Editing a Nanobody Against Copper Chaperone PCu(A)C

The target is copper chaperone PCu(A)C from Deinococcus maricopensis.

Target sequence: MLAGAAAPAAPVLVSGAFVQATAPGVPDASVYLTLRNKGARALVLTGGSTAAARSVVPMQQMNMSGMTMMHDMTSVTVPAGATVVFRPGGDHLMLKGVRAPLKAGASVNVTLHFKGYAPLKVTLPVKRL

Starting nanobody, numbered sequentially along the chain: QVQLVESGGGLVQAGGSLRLSCTASGYTGTFNIMAWYRQAPGKERELVAAIASSGYANYADSVKGRFTISRDNTKNTVSLQMDSLKPEDTAVYYCNALRPPGWRSKPDQFWGQGTQVTVSS

Structures and outcomes alike are computed, not measured: each verdict on binding is a prediction taken from a model's view of the interface.

Mutant 1. It was N32L whose consequences for binding were examined first, against the starting design as the template: predicted binding improved. Residue 32 sits in CDR1. Asn32 had packed against the target's His71 and hydrogen-bonded to it. Leu32 kept the packing but, having no polar group, lost the hydrogen bond. The contacts therefore do not explain the gain; one possibility is that a nonpolar side chain gave up less by leaving water. N32L was carried forward into the template.

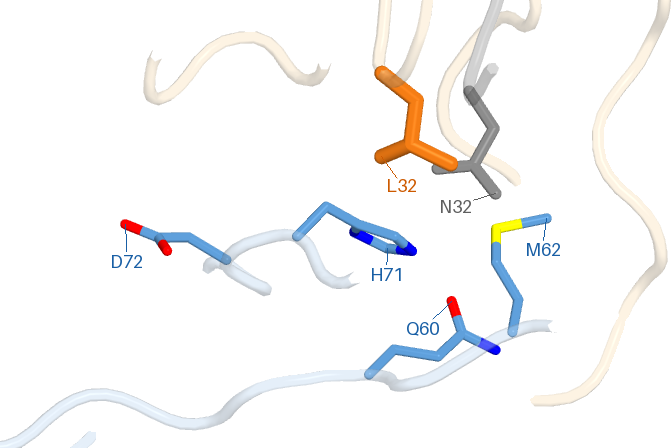
Close-up of N32L, with the old side chain in gray, the new one in orange and the target's Gln60, Met62, His71 and Asp72 in blue. Dashes in these pictures mark polar contacts in a single prediction; only those that persist from model to model count as bonds in the text.

Mutant 2. Benchmarked against the template, the Y56N mutant was predicted to rank lower for binding. Tyr56, in CDR2, had made only light contact with the target's Met69 and Met70. The model did not settle on a reliable placement for the mutant, so there were no new contacts to compare. Asparagine is smaller than tyrosine and lacks its aromatic ring, but the contacts alone cannot say why the ranking fell. Tyr56 stayed in the template.

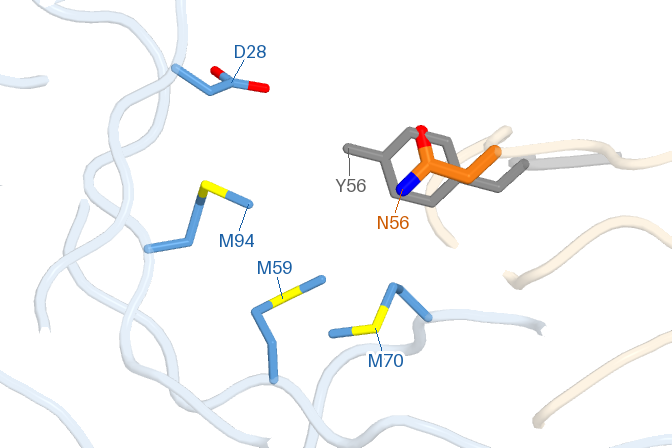
Close-up of Y56N, with the target's Asp28, Met59, Met70 and Met94.

Mutant 3. A52W gave a large loss in predicted affinity. Ala52 is a CDR2 residue, and its small side chain had lightly touched the target's Met69, Met70 and His71. With tryptophan there, the model again gave no placement that could be trusted, so the new contacts are unknown. A likely reason is size: tryptophan is far bulkier than alanine and may not have fitted the space beside those three target residues. The template kept Ala52.

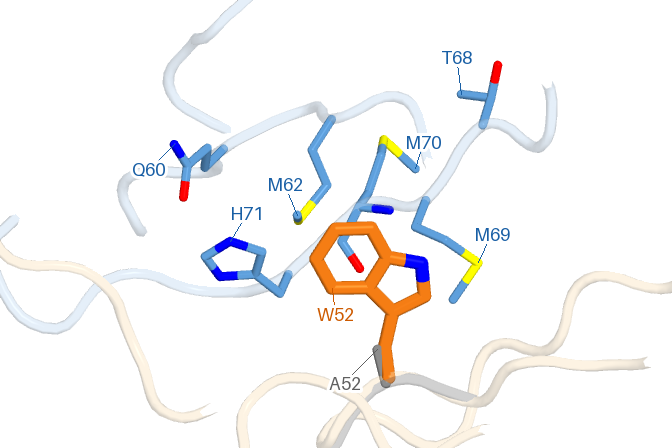
Close-up of A52W, laid onto the earlier design's pose, with the target's Gln60, Met62, Thr68, Met69, Met70 and His71.

Mutant 4. It was P100F, in CDR3, whose consequences came next: predicted binding improved by a large margin. Pro100 had made no lasting contact with the target. Phe100 packed against the target's Met62, His71 and Met73. Its neighbors in the binder gained contacts too: Ile33 reached His71, Leu98 reached Met62 and Trp103 reached Met59. The probable reason is that a large, nonpolar aromatic ring suited a surface rich in methionine, where proline had offered nothing. P100F joined N32L in the template.

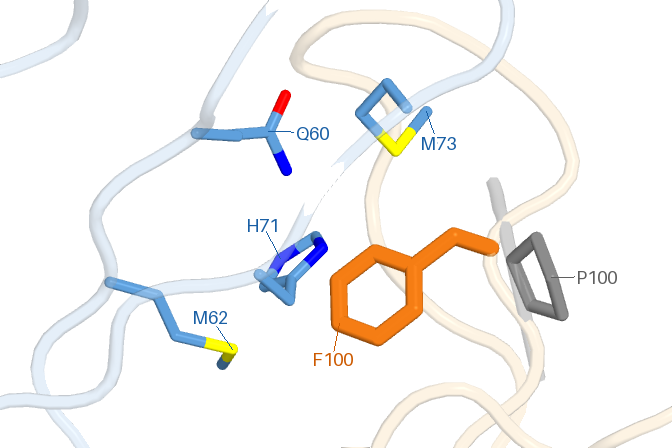
Close-up of P100F, with the target's Gln60, Met62, His71 and Met73.

Mutant 5. Benchmarked against the template, the N58V + F100Q mutant was predicted to rank far lower for binding. In CDR2, Asn58 had packed on the target's Met67 and hydrogen-bonded to the backbone of Thr68; Val58 gave up that bond but packed on both Met67 and Met69. In CDR3, Gln100 replaced Phe100's packing on Met62, His71 and Met73 with a single hydrogen bond to the target's Gln60. Ile33 also lost Met62 and His71, and Leu98 lost Met62. Swapping broad nonpolar contact for one polar bond probably cost binding, but the two edits were not separated. Neither was kept.

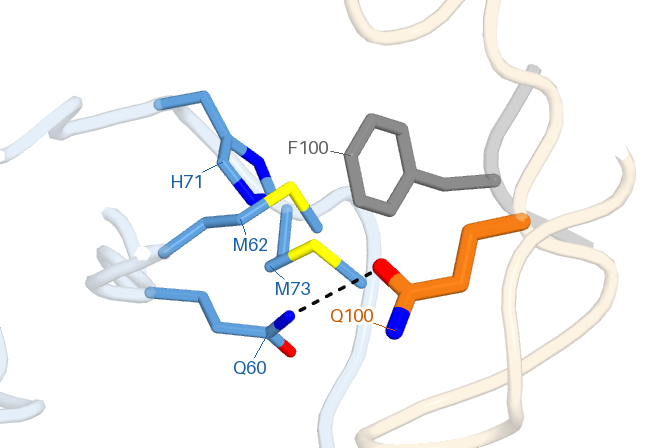
Close-up of the F100Q edit, with the target's Gln60, Met62, His71 and Met73.

Mutant 6. L32N + Q109E gave a gain in predicted affinity. The first edit restored the original CDR1 asparagine. Leu32 had by now only grazed the target's His71, Asp72 and Met73, whereas Asn32 packed on His71 and hydrogen-bonded to the backbone of Asp72. Residue 109, late in CDR3, made no lasting contact either as glutamine or as glutamate. Ala52 also came to pack on His71. The new polar bond may have helped, but the edits came together, so neither can be given the credit. Both were carried forward, leaving a template with Asn32, Phe100 and Glu109.

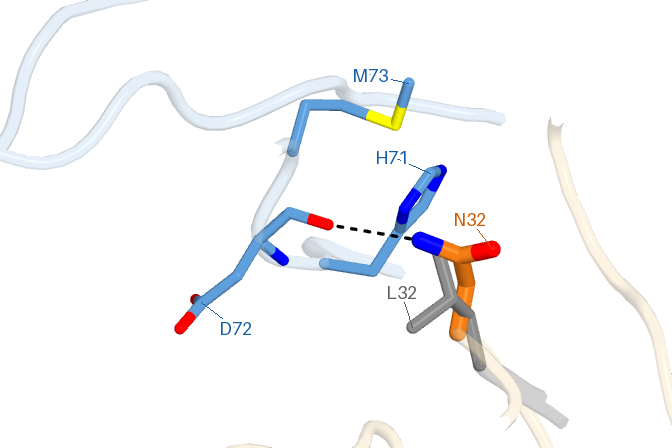
Close-up of the L32N edit, with the target's His71, Asp72 and Met73.

Mutant 7. It was Y56E + Y59A, both in CDR2, whose consequences were tested next: predicted binding held about level. Tyr56 had packed on the target's Met69, while Glu56 only brushed Met69 and Met70. Residue 59 touched Met67 lightly before and after. Asn58, though unedited, lost its hydrogen bond to the backbone of Thr68. These losses did not show in the ranking, which suggests that the contacts involved carried little weight, though two edits could also have offset each other. The template was unchanged.

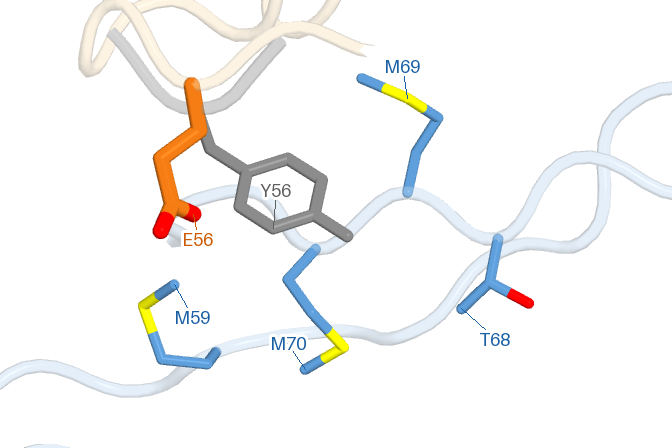
Close-up of the Y56E edit, with the target's Met59, Thr68, Met69 and Met70.

Mutant 8. Benchmarked against the template, the S54T + F100L mutant was predicted to rank lower for binding. Ser54, in CDR2, had lightly touched the target's Asp72 and Lys96; Thr54 packed on Asp72. In CDR3, Leu100 held on to His71 and Met73 but lost Met62. Tyr56 gained Met70, while Asn32 lost both its packing on His71 and its bond to the backbone of Asp72. Leucine is nonpolar but smaller than phenylalanine and not aromatic, which may have mattered, although the pair leaves the cause open. Ser54 and Phe100 remained.

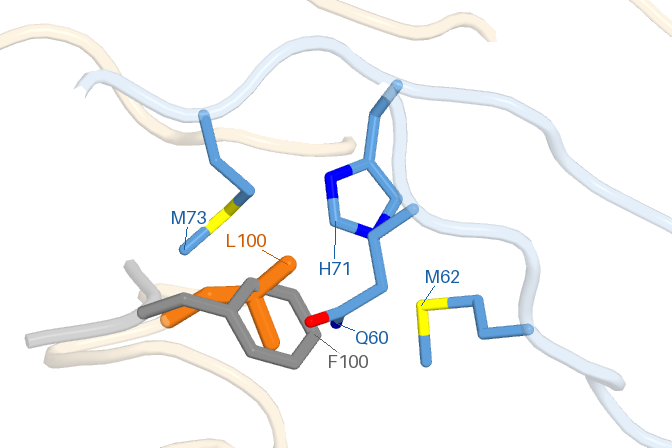
Close-up of the F100L edit, with the target's Gln60, Met62, His71 and Met73.

Mutant 9. Y56A left predicted affinity at about parity. This single edit cut the CDR2 tyrosine back to a methyl group, and its packing on the target's Met69 shrank to a light touch. Ile33 in CDR1 also lost its contact with Met62. Since so much side chain could go without a clear change, the tyrosine's contact probably contributed little in this template. Tyr56 was retained.

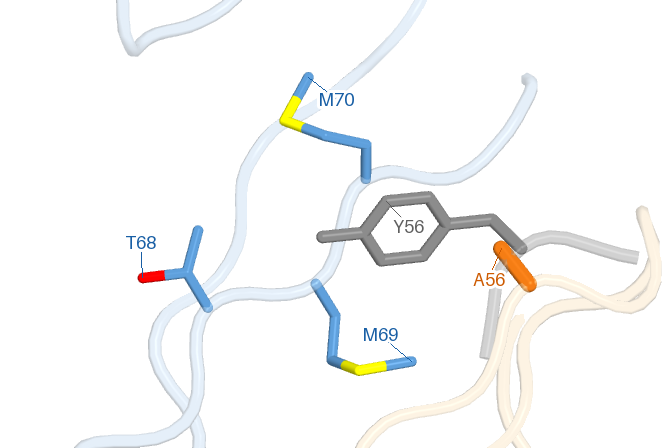
Close-up of Y56A, with the target's Thr68, Met69 and Met70.

Mutant 10. It was I51V whose consequences were examined here: predicted binding stayed about the same. Residue 51 lies in CDR2 at the margin of the contact, and isoleucine and valine alike only lightly touched the target's Met69. The two side chains are both nonpolar and differ little in size, so a similar result is easy to accept. The template kept Ile51.

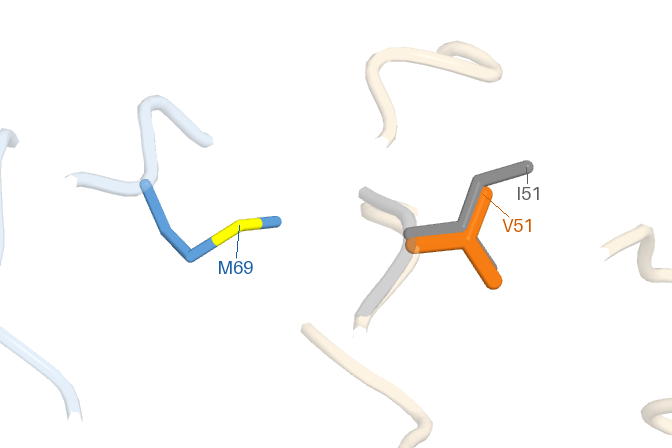
Close-up of I51V, with the target's Met69.

Mutant 11. Benchmarked against the template, the F100L + R104I mutant was predicted to rank far lower for binding. Both edits fell in CDR3. Leu100 kept His71 but lost Met62 and Met73. Arg104 had been busy: its backbone hydrogen-bonded to the target's Gln60, and its side chain packed on Gln60, bonded to the backbone of Gln61 and formed a salt bridge with Asp91. Ile104 made no lasting contact. Asn32 lost its packing on His71 and Leu98 lost Met62, while Tyr56 gained Met70 and the backbone of Trp103 gained a hydrogen bond to Gln60. Isoleucine has no charge with which to answer Asp91, a likely part of the loss, but the shares of the two edits are unknown. Neither was adopted.

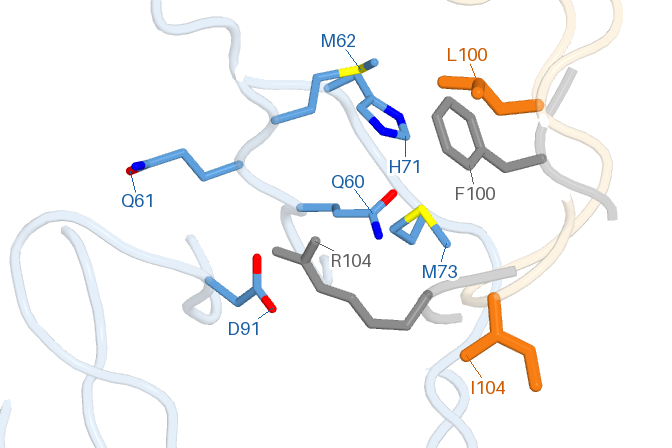
Close-up of F100L + R104I, with the target's Gln60, Gln61, Met62, His71, Met73 and Asp91.

Mutant 12. A50L + L98R gave a loss in predicted affinity. Ala50, in CDR2, had packed on the target's Met64 and Met69; Leu50 added Met67. Leu98, in CDR3, had packed on Met62 and Met64; Arg98 kept only Met64. Ala52 gained Met69. Placing a charged side chain among methionines may have been unfavorable, but this pair could not show which edit was responsible. The template held Ala50 and Leu98.

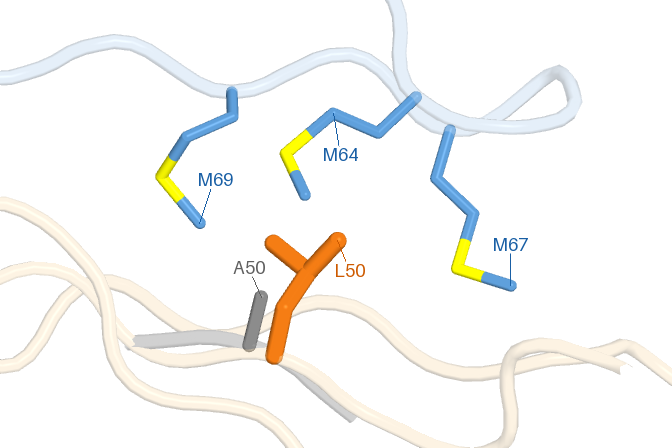
Close-up of the A50L edit, with the target's Met64, Met67 and Met69.

Mutant 13. It was Y56R whose consequences were followed here: predicted binding was about unchanged. Arg56 only skimmed the target's Met69 and Met70, where Tyr56 had packed on Met69. Nearby, Asn58 gained packing on Met69 but lost its hydrogen bond to the backbone of Thr68. That exchange may have balanced out. A positive charge at this CDR2 position was thus tolerated, without earning a place in the template.

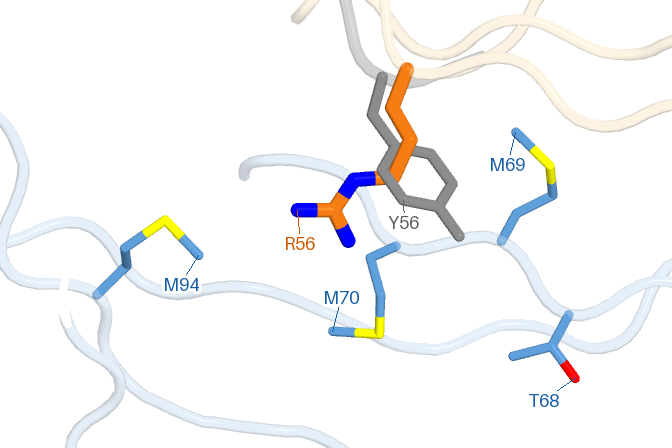
Close-up of Y56R, with the target's Thr68, Met69, Met70 and Met94.

Mutant 14. Benchmarked against the template, the A35L mutant was predicted to rank about equally for binding. Ala35, in CDR1, had lightly touched the target's Met64, and the larger Leu35 packed on it. Tyr56 also gained Met70. Against that, Ile33 lost Met62 and Met64, and Leu47, in the framework, lost Ser65. The added nonpolar contact was probably offset by these losses around it. Ala35 stayed.

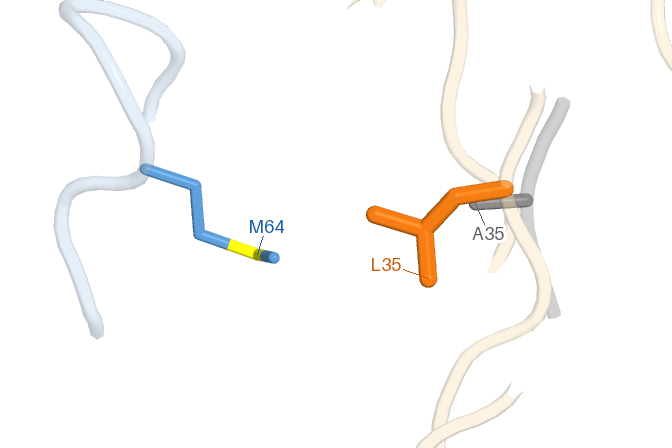
Close-up of A35L, with the target's Met64.

Mutant 15. S54R brought predicted affinity out at about parity. Ser54, in CDR2, had only lightly touched the target's Asp72 and Lys96. Arg54 packed on both and formed a salt bridge with Asp72, but it also placed its positive charge close to that of Lys96. Attraction to one and repulsion from the other may have roughly canceled. The template retained Ser54.

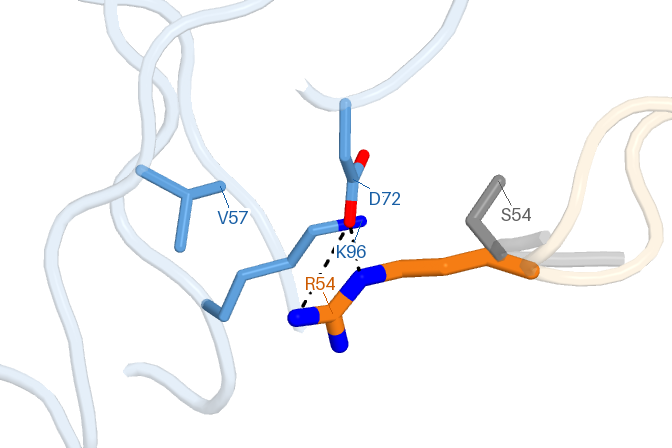
Close-up of S54R, with the target's Val57, Asp72 and Lys96.

Mutant 16. It was I33L, in CDR1, whose consequences were weighed here: predicted binding held about steady. Ile33 had packed on the target's Met62, Met64, Met69 and His71. Leu33 kept Met69 and His71 but lost the other two. The lost contacts would suggest a weaker result, yet none was clear; the two side chains are equally nonpolar and similar in size, which may be what counted. Ile33 was kept.

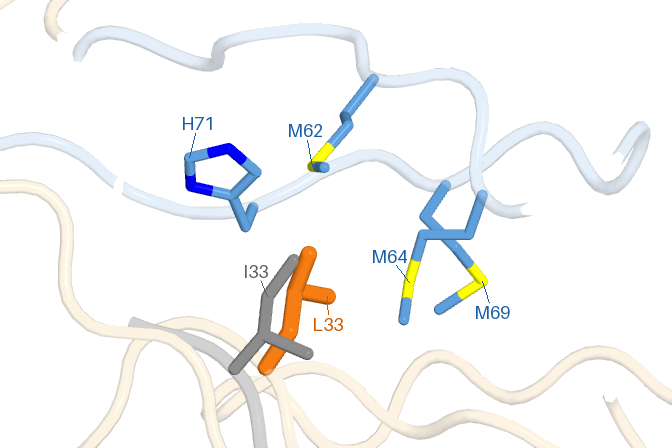
Close-up of I33L, with the target's Met62, Met64, Met69 and His71.

Mutant 17. Benchmarked against the template, the A50L mutant was predicted to rank lower for binding. Here the CDR2 edit stood alone. As before, Leu50 kept the target's Met64 and Met69 and added Met67, and Trp103 gained Pro58. More contact did not bring a better ranking, perhaps because the larger side chain crowded a place that suited alanine. The result shows that A50L was enough by itself to lower the prediction, while L98R remained untested on its own. Ala50 stayed in the template.

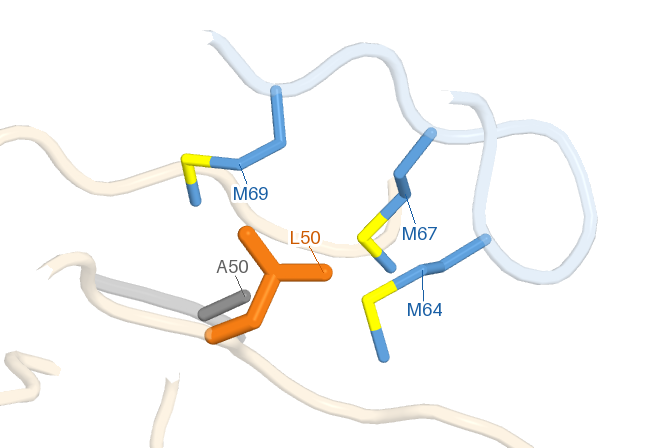
Close-up of A50L as a single edit, with the target's Met64, Met67 and Met69.

Mutant 18. Y56W gave near parity in predicted affinity. Trp56 packed on the target's Thr68 and Met69, where Tyr56 had packed on Met69 alone. A larger aromatic ring in CDR2 thus added a contact without a clear benefit, in keeping with the small effects of glutamate, alanine and arginine here in the same template. Tyr56 was left in place.

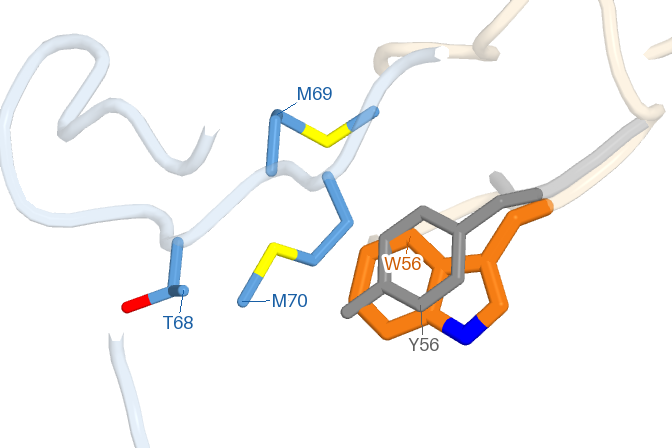
Close-up of Y56W, with the target's Thr68, Met69 and Met70.

The overall best was the template formed by mutant 6. It differed from the starting design by P100F and Q109E, with Asn32 restored, and was predicted to rank far higher for binding than the start.

Final nanobody: QVQLVESGGGLVQAGGSLRLSCTASGYTGTFNIMAWYRQAPGKERELVAAIASSGYANYADSVKGRFTISRDNTKNTVSLQMDSLKPEDTAVYYCNALRFPGWRSKPDEFWGQGTQVTVSS

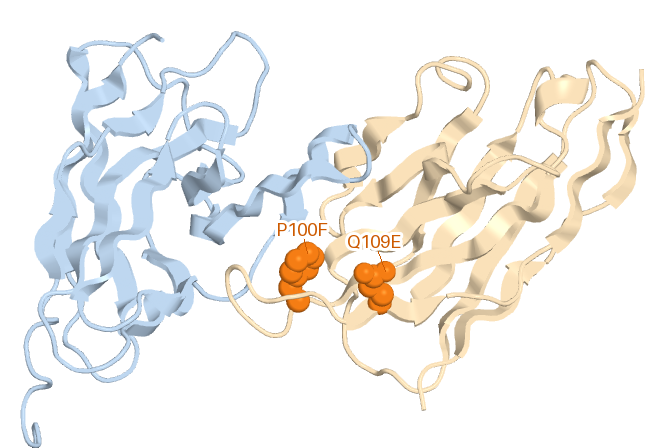
The whole final complex, with the target in pale blue, the binder in pale orange and the side chains that differ from the start as orange spheres.

What this target wants, as far as the predictions show, is a largely nonpolar binder surface against its methionines, with a few well-placed polar contacts. Position 100 in CDR3 stood out. The predictions favored a large aromatic there, over the target's Met62, His71 and Met73; phenylalanine clearly beat proline, while leucine and glutamine fell short only in company with other edits. Arg104 offered a positive charge to Asp91 and bonds to Gln60 and Gln61, and is best kept, though its loss was tested only alongside F100L. Trp103 lay across a broad patch that included Met73, Phe86 and Asp91, but was never edited.

In CDR2, small side chains were favored at positions 50 and 52: leucine at 50 lowered the prediction by itself, and tryptophan at 52 lowered it sharply, though in an earlier template. Position 56 was forgiving once Phe100 was present; only asparagine, tried before that, ranked lower. In CDR1, position 33 accepted isoleucine or leucine. Position 32 depended on its surroundings: leucine was favored beside Pro100, while asparagine returned beside Phe100 together with Q109E, so its own share is uncertain.

The predictions advise against adding bulk where alanine already fits, and against counting contacts as proof of gain. Polar or charged replacements for Phe100 and Leu98 also look risky, although neither was tested alone.